# Mutating a minibinder against a family I36 peptidase inhibitor

The target is a family I36 peptidase inhibitor from Micromonosporaceae.

Target sequence: MRTVLKAAAAALATLVAGAALQVTTTGAAQAEWKDCPDRYVCLWGDGNYAGRYRFQPEHDLFVSNIGPAMNDLTTSIWNRTGRKVCFYNDINYQGQLLCLDGGGSTANVGAGANDRISSFQPF

Starting binder: QKLNVLKMLGIDENNPAQVKIAERVKKIMEKYPYITLDAEPDGDDIEIEVAYKKDGKTVTVEYWIEDGEVKSKVTVQ

Predicted starting complex, target first:
């Protein structure tokens, strides 16, 4: 089981050294909004669908514990399923924070829900 | 099926160890088409966890890279 890591894979480069640095983007392909598969709920640790991610298929949407790697990290979500999905502060679906209808997305879950999601289930 | 596994996983196609992880995940998806992915897509620190249901249990496979070699761990719960 992996301890929680911050998803800091984004371009660090904007801060470096003056000149220049832009990211030498030659390496890593990062998971993006368009990489969320059809019929999945996709959660990301950073806003705008970036960072550490969890992609959960529509046939397994009762997630009573998102696990320590993503726990308290989720900032953006895309619900590519046909079902409404609600997201909760505590494990076992306690403390509802927000819901997304099928097809819904949010680039930022907002201050009241940011970094708090521990479980989710469909309706 | 028509899923680009490299792209779905955020794999750098120029990194042979990351490509090998993608090939292993692809083999899992050929048998279990709907998997859970939980991943840190961070270049040399890439870590991918794949989970699927089998006979009422959750099978979890973790992949990571140490010294250019793919490592894995399987857990069944």
């Amino acid at each position: 089981m992996r301890t929680v890591l911050k998803a800091a894979a984004a371009a660090l480069a904007t801060l470096v050294a003056g000149a220049a640095l832009q990211v030498t983007t030659t390496g890593a392909a990062q998971a993006e909004w368009k990489d969320c598969p059809d019929r999945y709920v996709c959660l990301w640790g950073d806003g705008n669908y970036a960072g550490r991610y969890r992609f959960q298929p529509e046939h397994d949407l009762f997630v009573s514990n998102i696990g320590p790697a993503m726990n308290d990290l989720t900032t953006s979500i895309w619900n590519r399923t046909g079902r409404k999905v609600c997201f909760y502060n505590d494990i076992n679906y306690q403390g509802q924070l927000l819901c997304l209808d099928g097809g819904g997305s949010t680039a930022n879950v907002g201050a009241g829900a940011n970094d708090r999601i521990s479980s989710f289930q469909p309706f | 099926q028509k899923l680009n596994v490299l792209k779905m996983l955020g794999i750098d196609e120029n990194n042979p160890a990351q490509v090998k992880i993608a090939e292993r995940v692809k083999k899992i998806m050929e048998k279990y088409p709907y998997i859970t992915l939980d991943a840190e897509p961070d270049g040399d620190d890439i870590e991918i966890e794949v989970a699927y249901k089998k006979d009422g249990k959750t099978v979890t496979v973790e992949y990571w890279i140490e010294d250019g070699e793919v490592k894995s761990k399987v857990t069944v719960q």

All structures and changes in binding described here are computed, and none has been measured.

## M8Q+L9T+I11G

In the starting binder, helix residue M8 rests on target P37, L9 grazes target Y53, and I11 has no steady partner. What happens if all three lose their hydrophobic character?

Prediction: Binding is expected to weaken, so the starting design remains the incumbent, the best so far. The mutant cannot be placed reliably on the target, perhaps for lack of nonpolar packing.

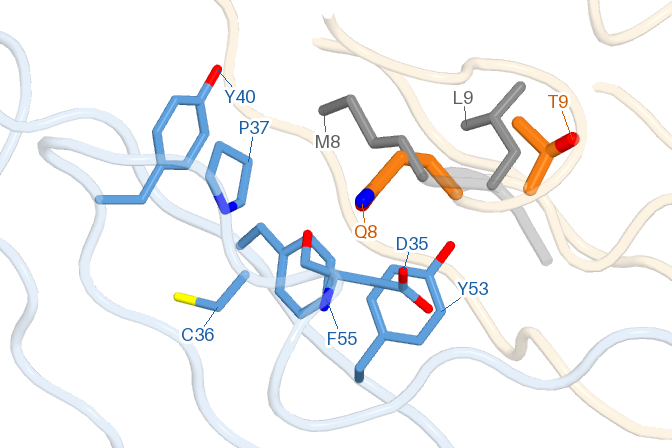
M8Q and L9T near target P37 and Y53, with old side chains gray, new ones orange and target residues blue. Here and below, any dashes link polar atoms that lie close in one sampled model; a bond that most other predictions lack is treated as absent in the text.

## G10Y+A39E+E47P

G10 brushes target A29, and E47 makes no lasting contact. A39, in the binder's first strand, packs against target Y53 and pairs with its backbone. How does changing all three fare?

Prediction: The mutant is far inferior by the score, and its placement is uncertain. Crowding at 39 or a proline disrupting the second strand could be responsible.

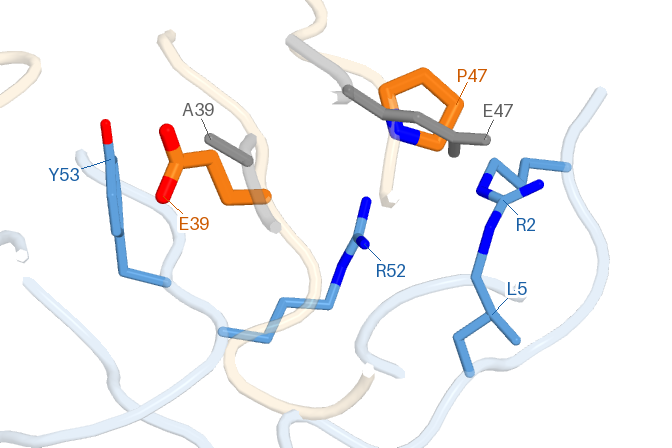
A39E and E47P, with target R52 and Y53.

## Y34W+A39P+E47R

What if A39 and E47 change along with Y34, a loop residue lying against target P57 and H59?

Prediction: Computed affinity decreases sharply, and no dependable binding arrangement emerges. Proline lacks the backbone NH used in strand pairing, making A39P a plausible but unproven culprit.

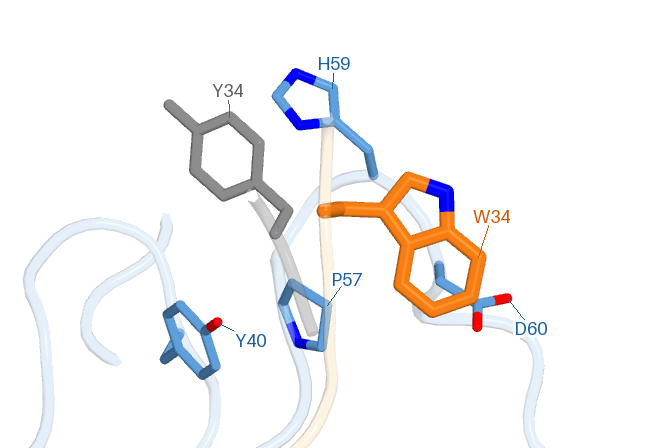
Y34W beside target P57 and H59.

## I35P

I35, just before the first strand, hydrogen-bonds to target Y40 through its backbone. What does proline do here?

Prediction: Modelled binding is much stronger, and this mutant becomes the incumbent. The bond to Y40 survives. As the binder shifts, Y34 trades packing on target P57 for R39, while T36 loses a hydrogen bond to target Q56. Proline may stiffen the loop in a shape suited to binding.

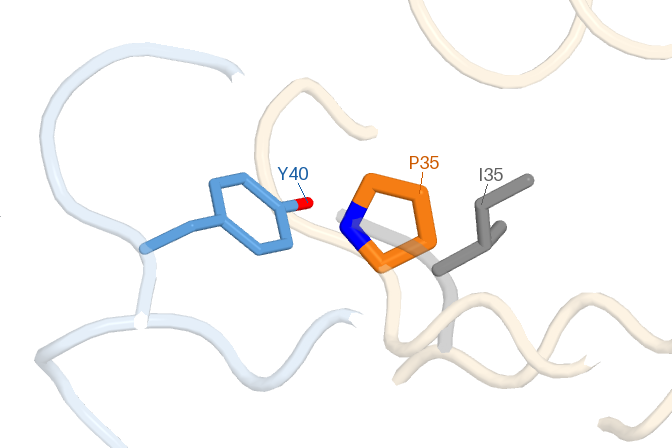
I35P beside target Y40.

## G10Q

G10, just past the helix, now has no steady target contact. How does glutamine compare?

Prediction: It comes out ahead and is carried forward. Q10 hydrogen-bonds to the backbone of target G51 and packs against Y53. Its length and amide tip probably let it use a surface glycine cannot reach.

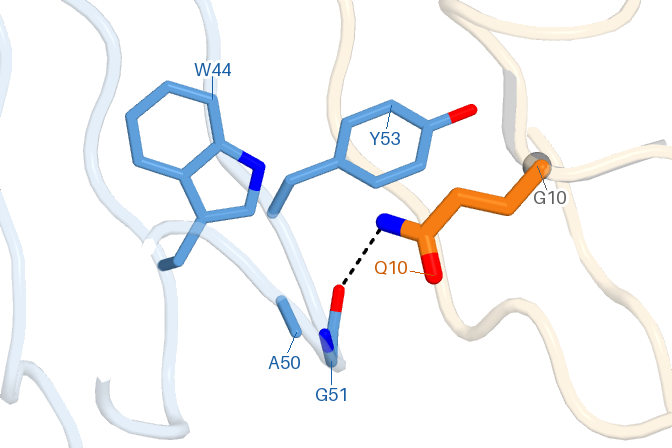
G10Q with target G51 and Y53.

## E40L

E40 forms a salt bridge with target R52. What follows from substituting leucine?

Prediction: Computed affinity decreases greatly. L40 lies against R52 but cannot pair with its charge, and M8 loses contact with target F55. The acidic group appears to matter here.

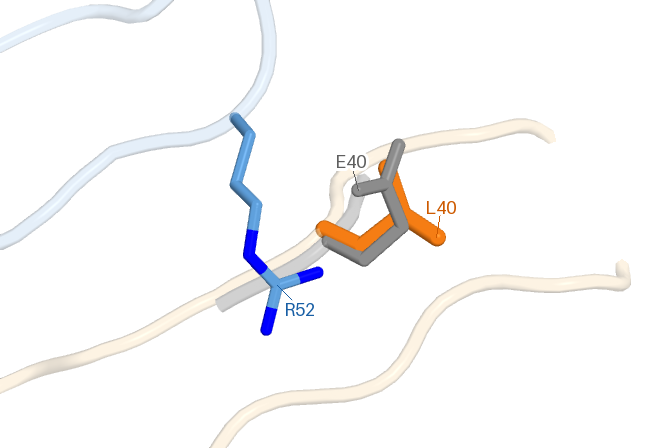
E40L beside target R52.

## Y34M+D38Q+A39Q

Y34 hydrogen-bonds to target R39 and packs on R39, Y40 and P57. D38 makes salt bridges with target R52 and R54, while A39 has backbone bonds to target R52 and Y53. How does replacing all three turn out?

Prediction: The mutant falls behind the incumbent. M34 keeps the packing and adds target H59, but the R39 hydrogen bond, both salt bridges and the backbone bond to R52 disappear. P41 also leaves target Y53. No single cause can be isolated.

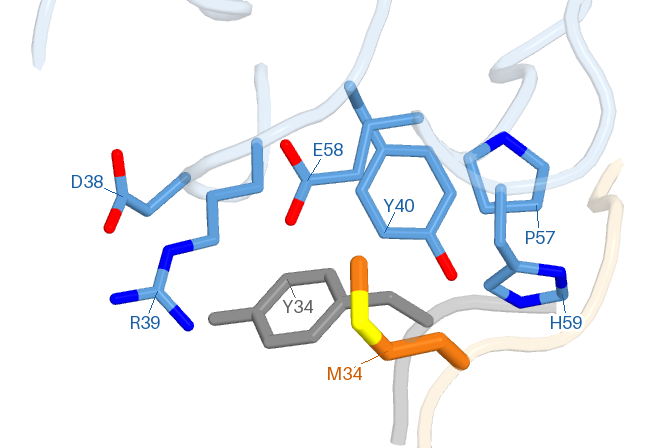
Y34M among target R39, Y40, P57 and H59.

## K7V+L37Q+P41A

K7 touches target D35, L37 packs and pairs with target F55, and P41 rests on target G51 and Y53. What do these three mutations bring?

Prediction: Binding is expected to be far weaker. Q37 retains its contacts, but V7 hardly reaches D35, A41 has no steady partner, and Q10 loses target G51 and Y53. Reduced packing and a polar group against F55 may both contribute.

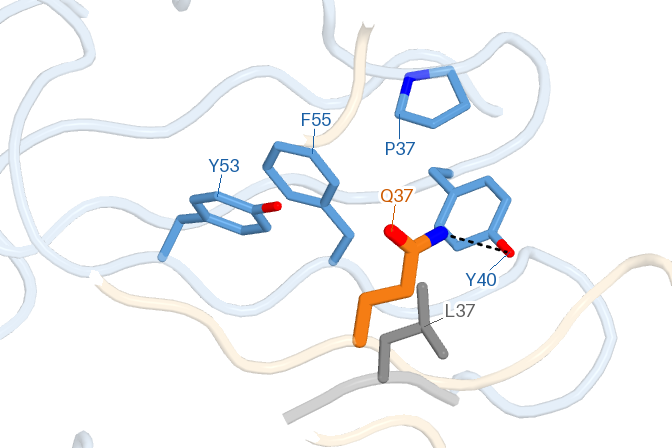
L37Q near target Y53 and F55.

## L37I+A39G+D42K

L37 and A39 pair with and pack against target F55 and Y53, respectively, while D42 has no regular partner. Where does this combination rank?

Prediction: It is superior by the score and becomes the incumbent. I37 packs on both aromatic rings, and E40 adds packing on target R52. G39 gives up alanine's packing and its bond to R52 but stays paired with Y53, while K42 makes no steady contact. A closer fit between the strands is plausible, though the mutations share the credit.

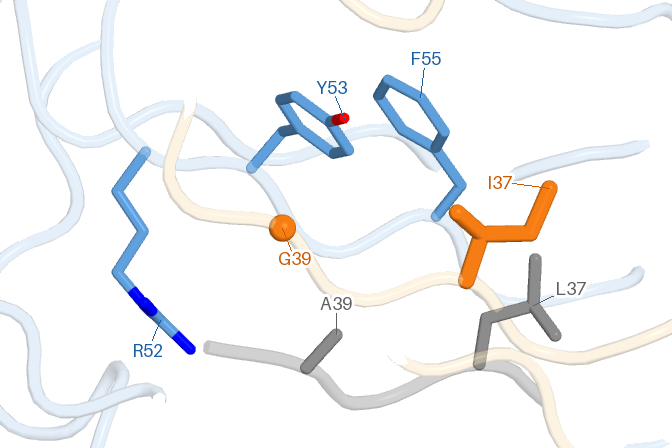
L37I and A39G opposite target Y53 and F55.

## D38R+G39K+E62R

D38 forms a salt bridge with target R52 and packs on R54, G39 pairs with target Y53, and E62 has no steady contact. What do three positive side chains do?

Prediction: Modelled affinity decreases. R38 loses the salt bridge and only skims the target. K39 packs on Y53, but L9 loses its packing there and Q10 loses its bond to target G51. Repulsion from the target's arginines and bulk at 39 are both possible causes.

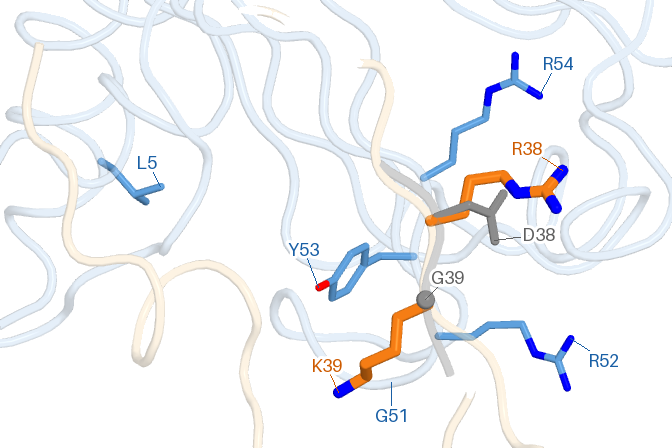
D38R and G39K facing target R52, Y53 and R54.

## D38V

What if D38, with its salt bridge to target R52 and packing on R54, alone becomes valine?

Prediction: The score is essentially unchanged, so the incumbent stays. V38 keeps the packing without the salt bridge. That charge pair seems dispensable, unlike the one made by E40.

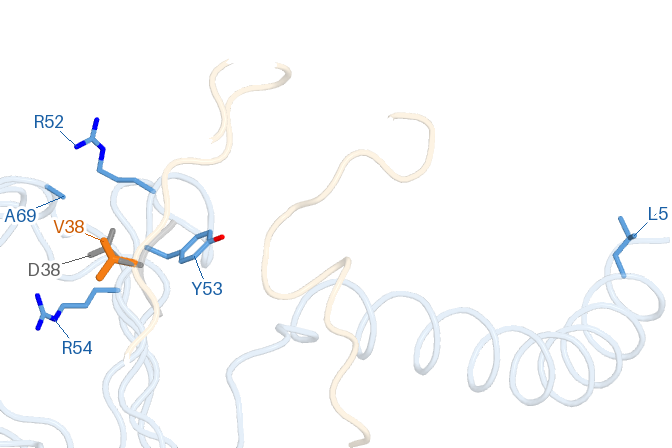
D38V near target R52 and R54.

## N4K

N4, ahead of the helix, has no lasting target contact. Does lysine make a difference?

Prediction: Expected binding is about the same, and the mutation is not kept. K4 also finds no steady partner, suggesting that this position lies outside the interface.

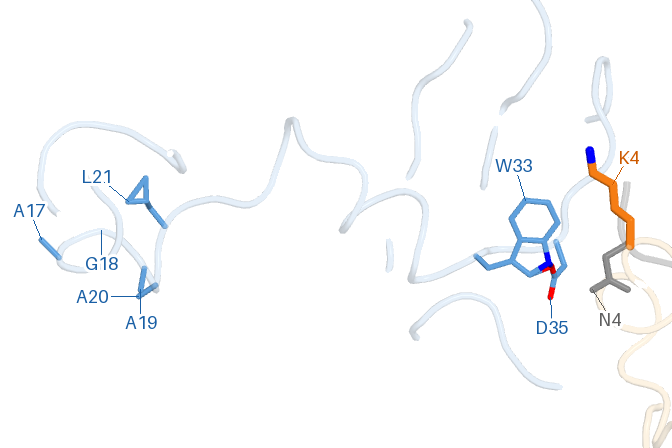
N4K with target W33 and D35.

## K7Y

K7 lies against target D35. How does an aromatic ring compare?

Prediction: The mutant is roughly level with the incumbent, which stays. Y7 also packs on D35, so positive charge appears unnecessary here.

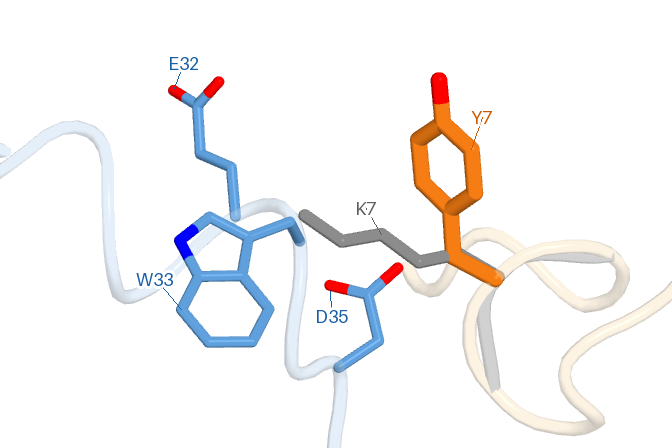
K7Y beside target D35.

## L6K

L6 is a helix residue without a regular target partner. What happens when it gains a charge?

Prediction: Computed affinity hardly moves, and leucine is retained. K6 likewise makes no steady contact, which probably explains the tolerance.

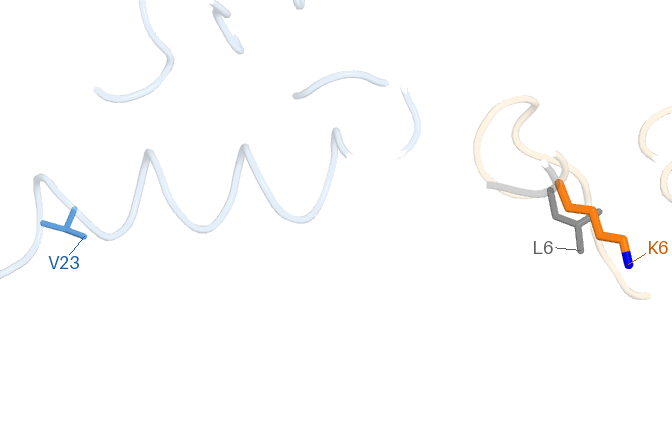
L6K with target V23.

## P35Y

P35 bonds through its backbone to target Y40. How does tyrosine fare in its place?

Prediction: Modelled binding is weaker. Y35 keeps the bond and adds packing on Y40, but its neighbor Y34 stops packing on target R39 and Y40. Since isoleucine also trails proline, loop shape may count for more than side-chain contact.

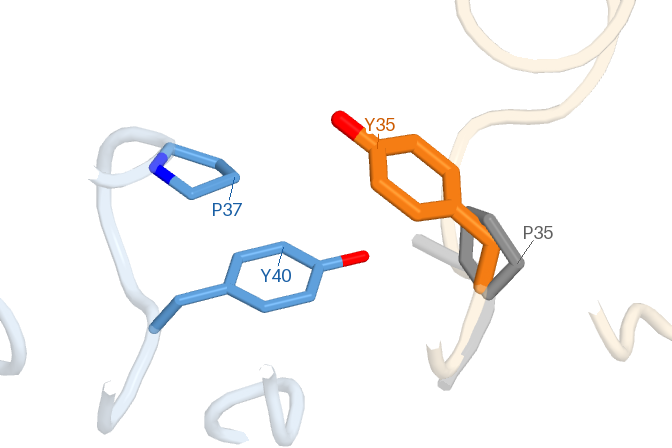
P35Y near target P37 and Y40.

## I37Y

I37 packs against target Y53 and F55 and pairs with the F55 backbone. What does a larger, aromatic residue do?

Prediction: The two designs roughly tie, so isoleucine stays. Y37 keeps F55 and exchanges Y53 for target Y40, while L9, Q10 and P41 each lose a contact with Y53. The gains and losses may cancel.

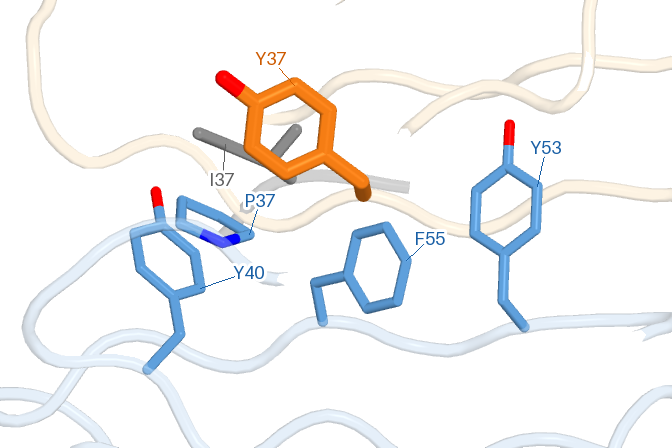
I37Y among target Y40, Y53 and F55.

## G39I

G39 meets target Y53 only through backbone pairing. What does adding a branched side chain do?

Prediction: The mutant comes out far behind. I39 keeps the pairing and packs on Y53, but L9 loses its packing there and Q10 its bond to target G51. Lysine at 39 accompanied the same losses, suggesting that bulk here pushes other binder residues away.

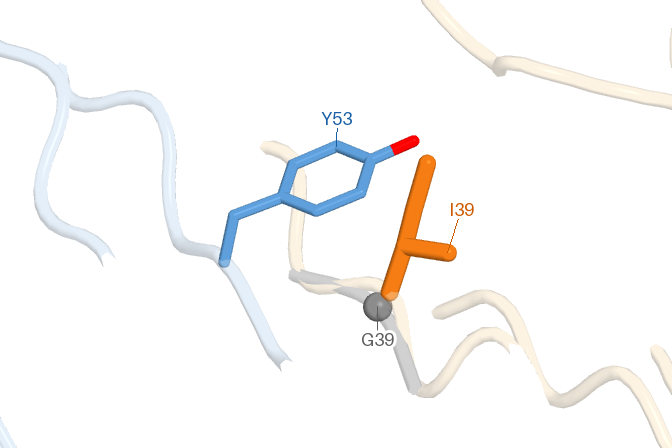
G39I against target Y53.

## L3N+V5Q+D38M

L3 rests on target P37, V5 has no steady partner, and D38 engages target R52 and R54. What is their combined effect when mutated?

Prediction: Expected affinity is little changed, and the incumbent stays. Neither N3 nor Q5 makes a lasting contact, and Y34 loses target P57 and H59. M38 packs on R54 without a salt bridge, echoing D38V. The contacts do not explain why these losses cost so little.

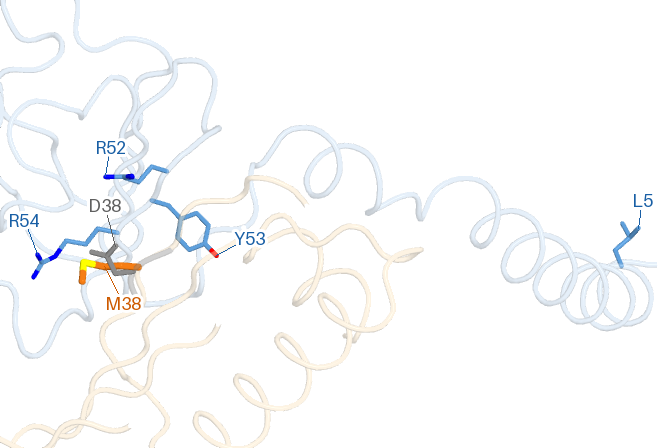
D38M near target R52 and R54.

## The final design

The best design carries G10Q+I35P+L37I+A39G+D42K. Its predicted binding is much stronger than that of the starting binder, and its interface is modelled with confidence.

Final binder: QKLNVLKMLQIDENNPAQVKIAERVKKIMEKYPYPTIDGEPKGDDIEIEVAYKKDGKTVTVEYWIEDGEVKSKVTVQ

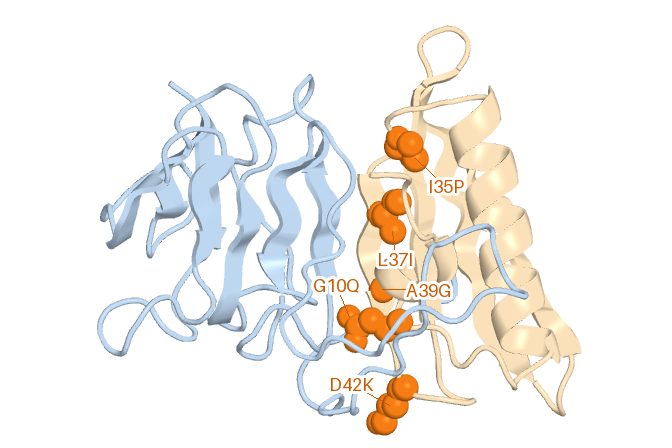
The final complex, with the target pale blue, the binder pale orange and mutated side chains as orange spheres.

## What does this target want from a binder?

The predictions favor a binder strand whose positions 37 and 39 pair with the backbone of target F55 and Y53. Position 37 suits a hydrophobic or aromatic side chain, and 39 a very small one, glycine or alanine. Glutamate at 40 is favored opposite target R52, whereas 38 can give up its charge for valine or methionine.

Around that strand, the predictions favor proline at 35 and glutamine at 10, which reaches target G51 and Y53. Y34, M8, L9 and P41 supply further packing and are reasonable to keep, although none was mutated alone. Positions 4, 6 and 7 tolerate the single mutations tried.

The clearest things to avoid are bulk at 39, loss of the acid at 40 and replacing proline at 35. Proline within the strands, glutamine at 37 and arginine at 38 also look unfavorable, but appear only in combined mutants.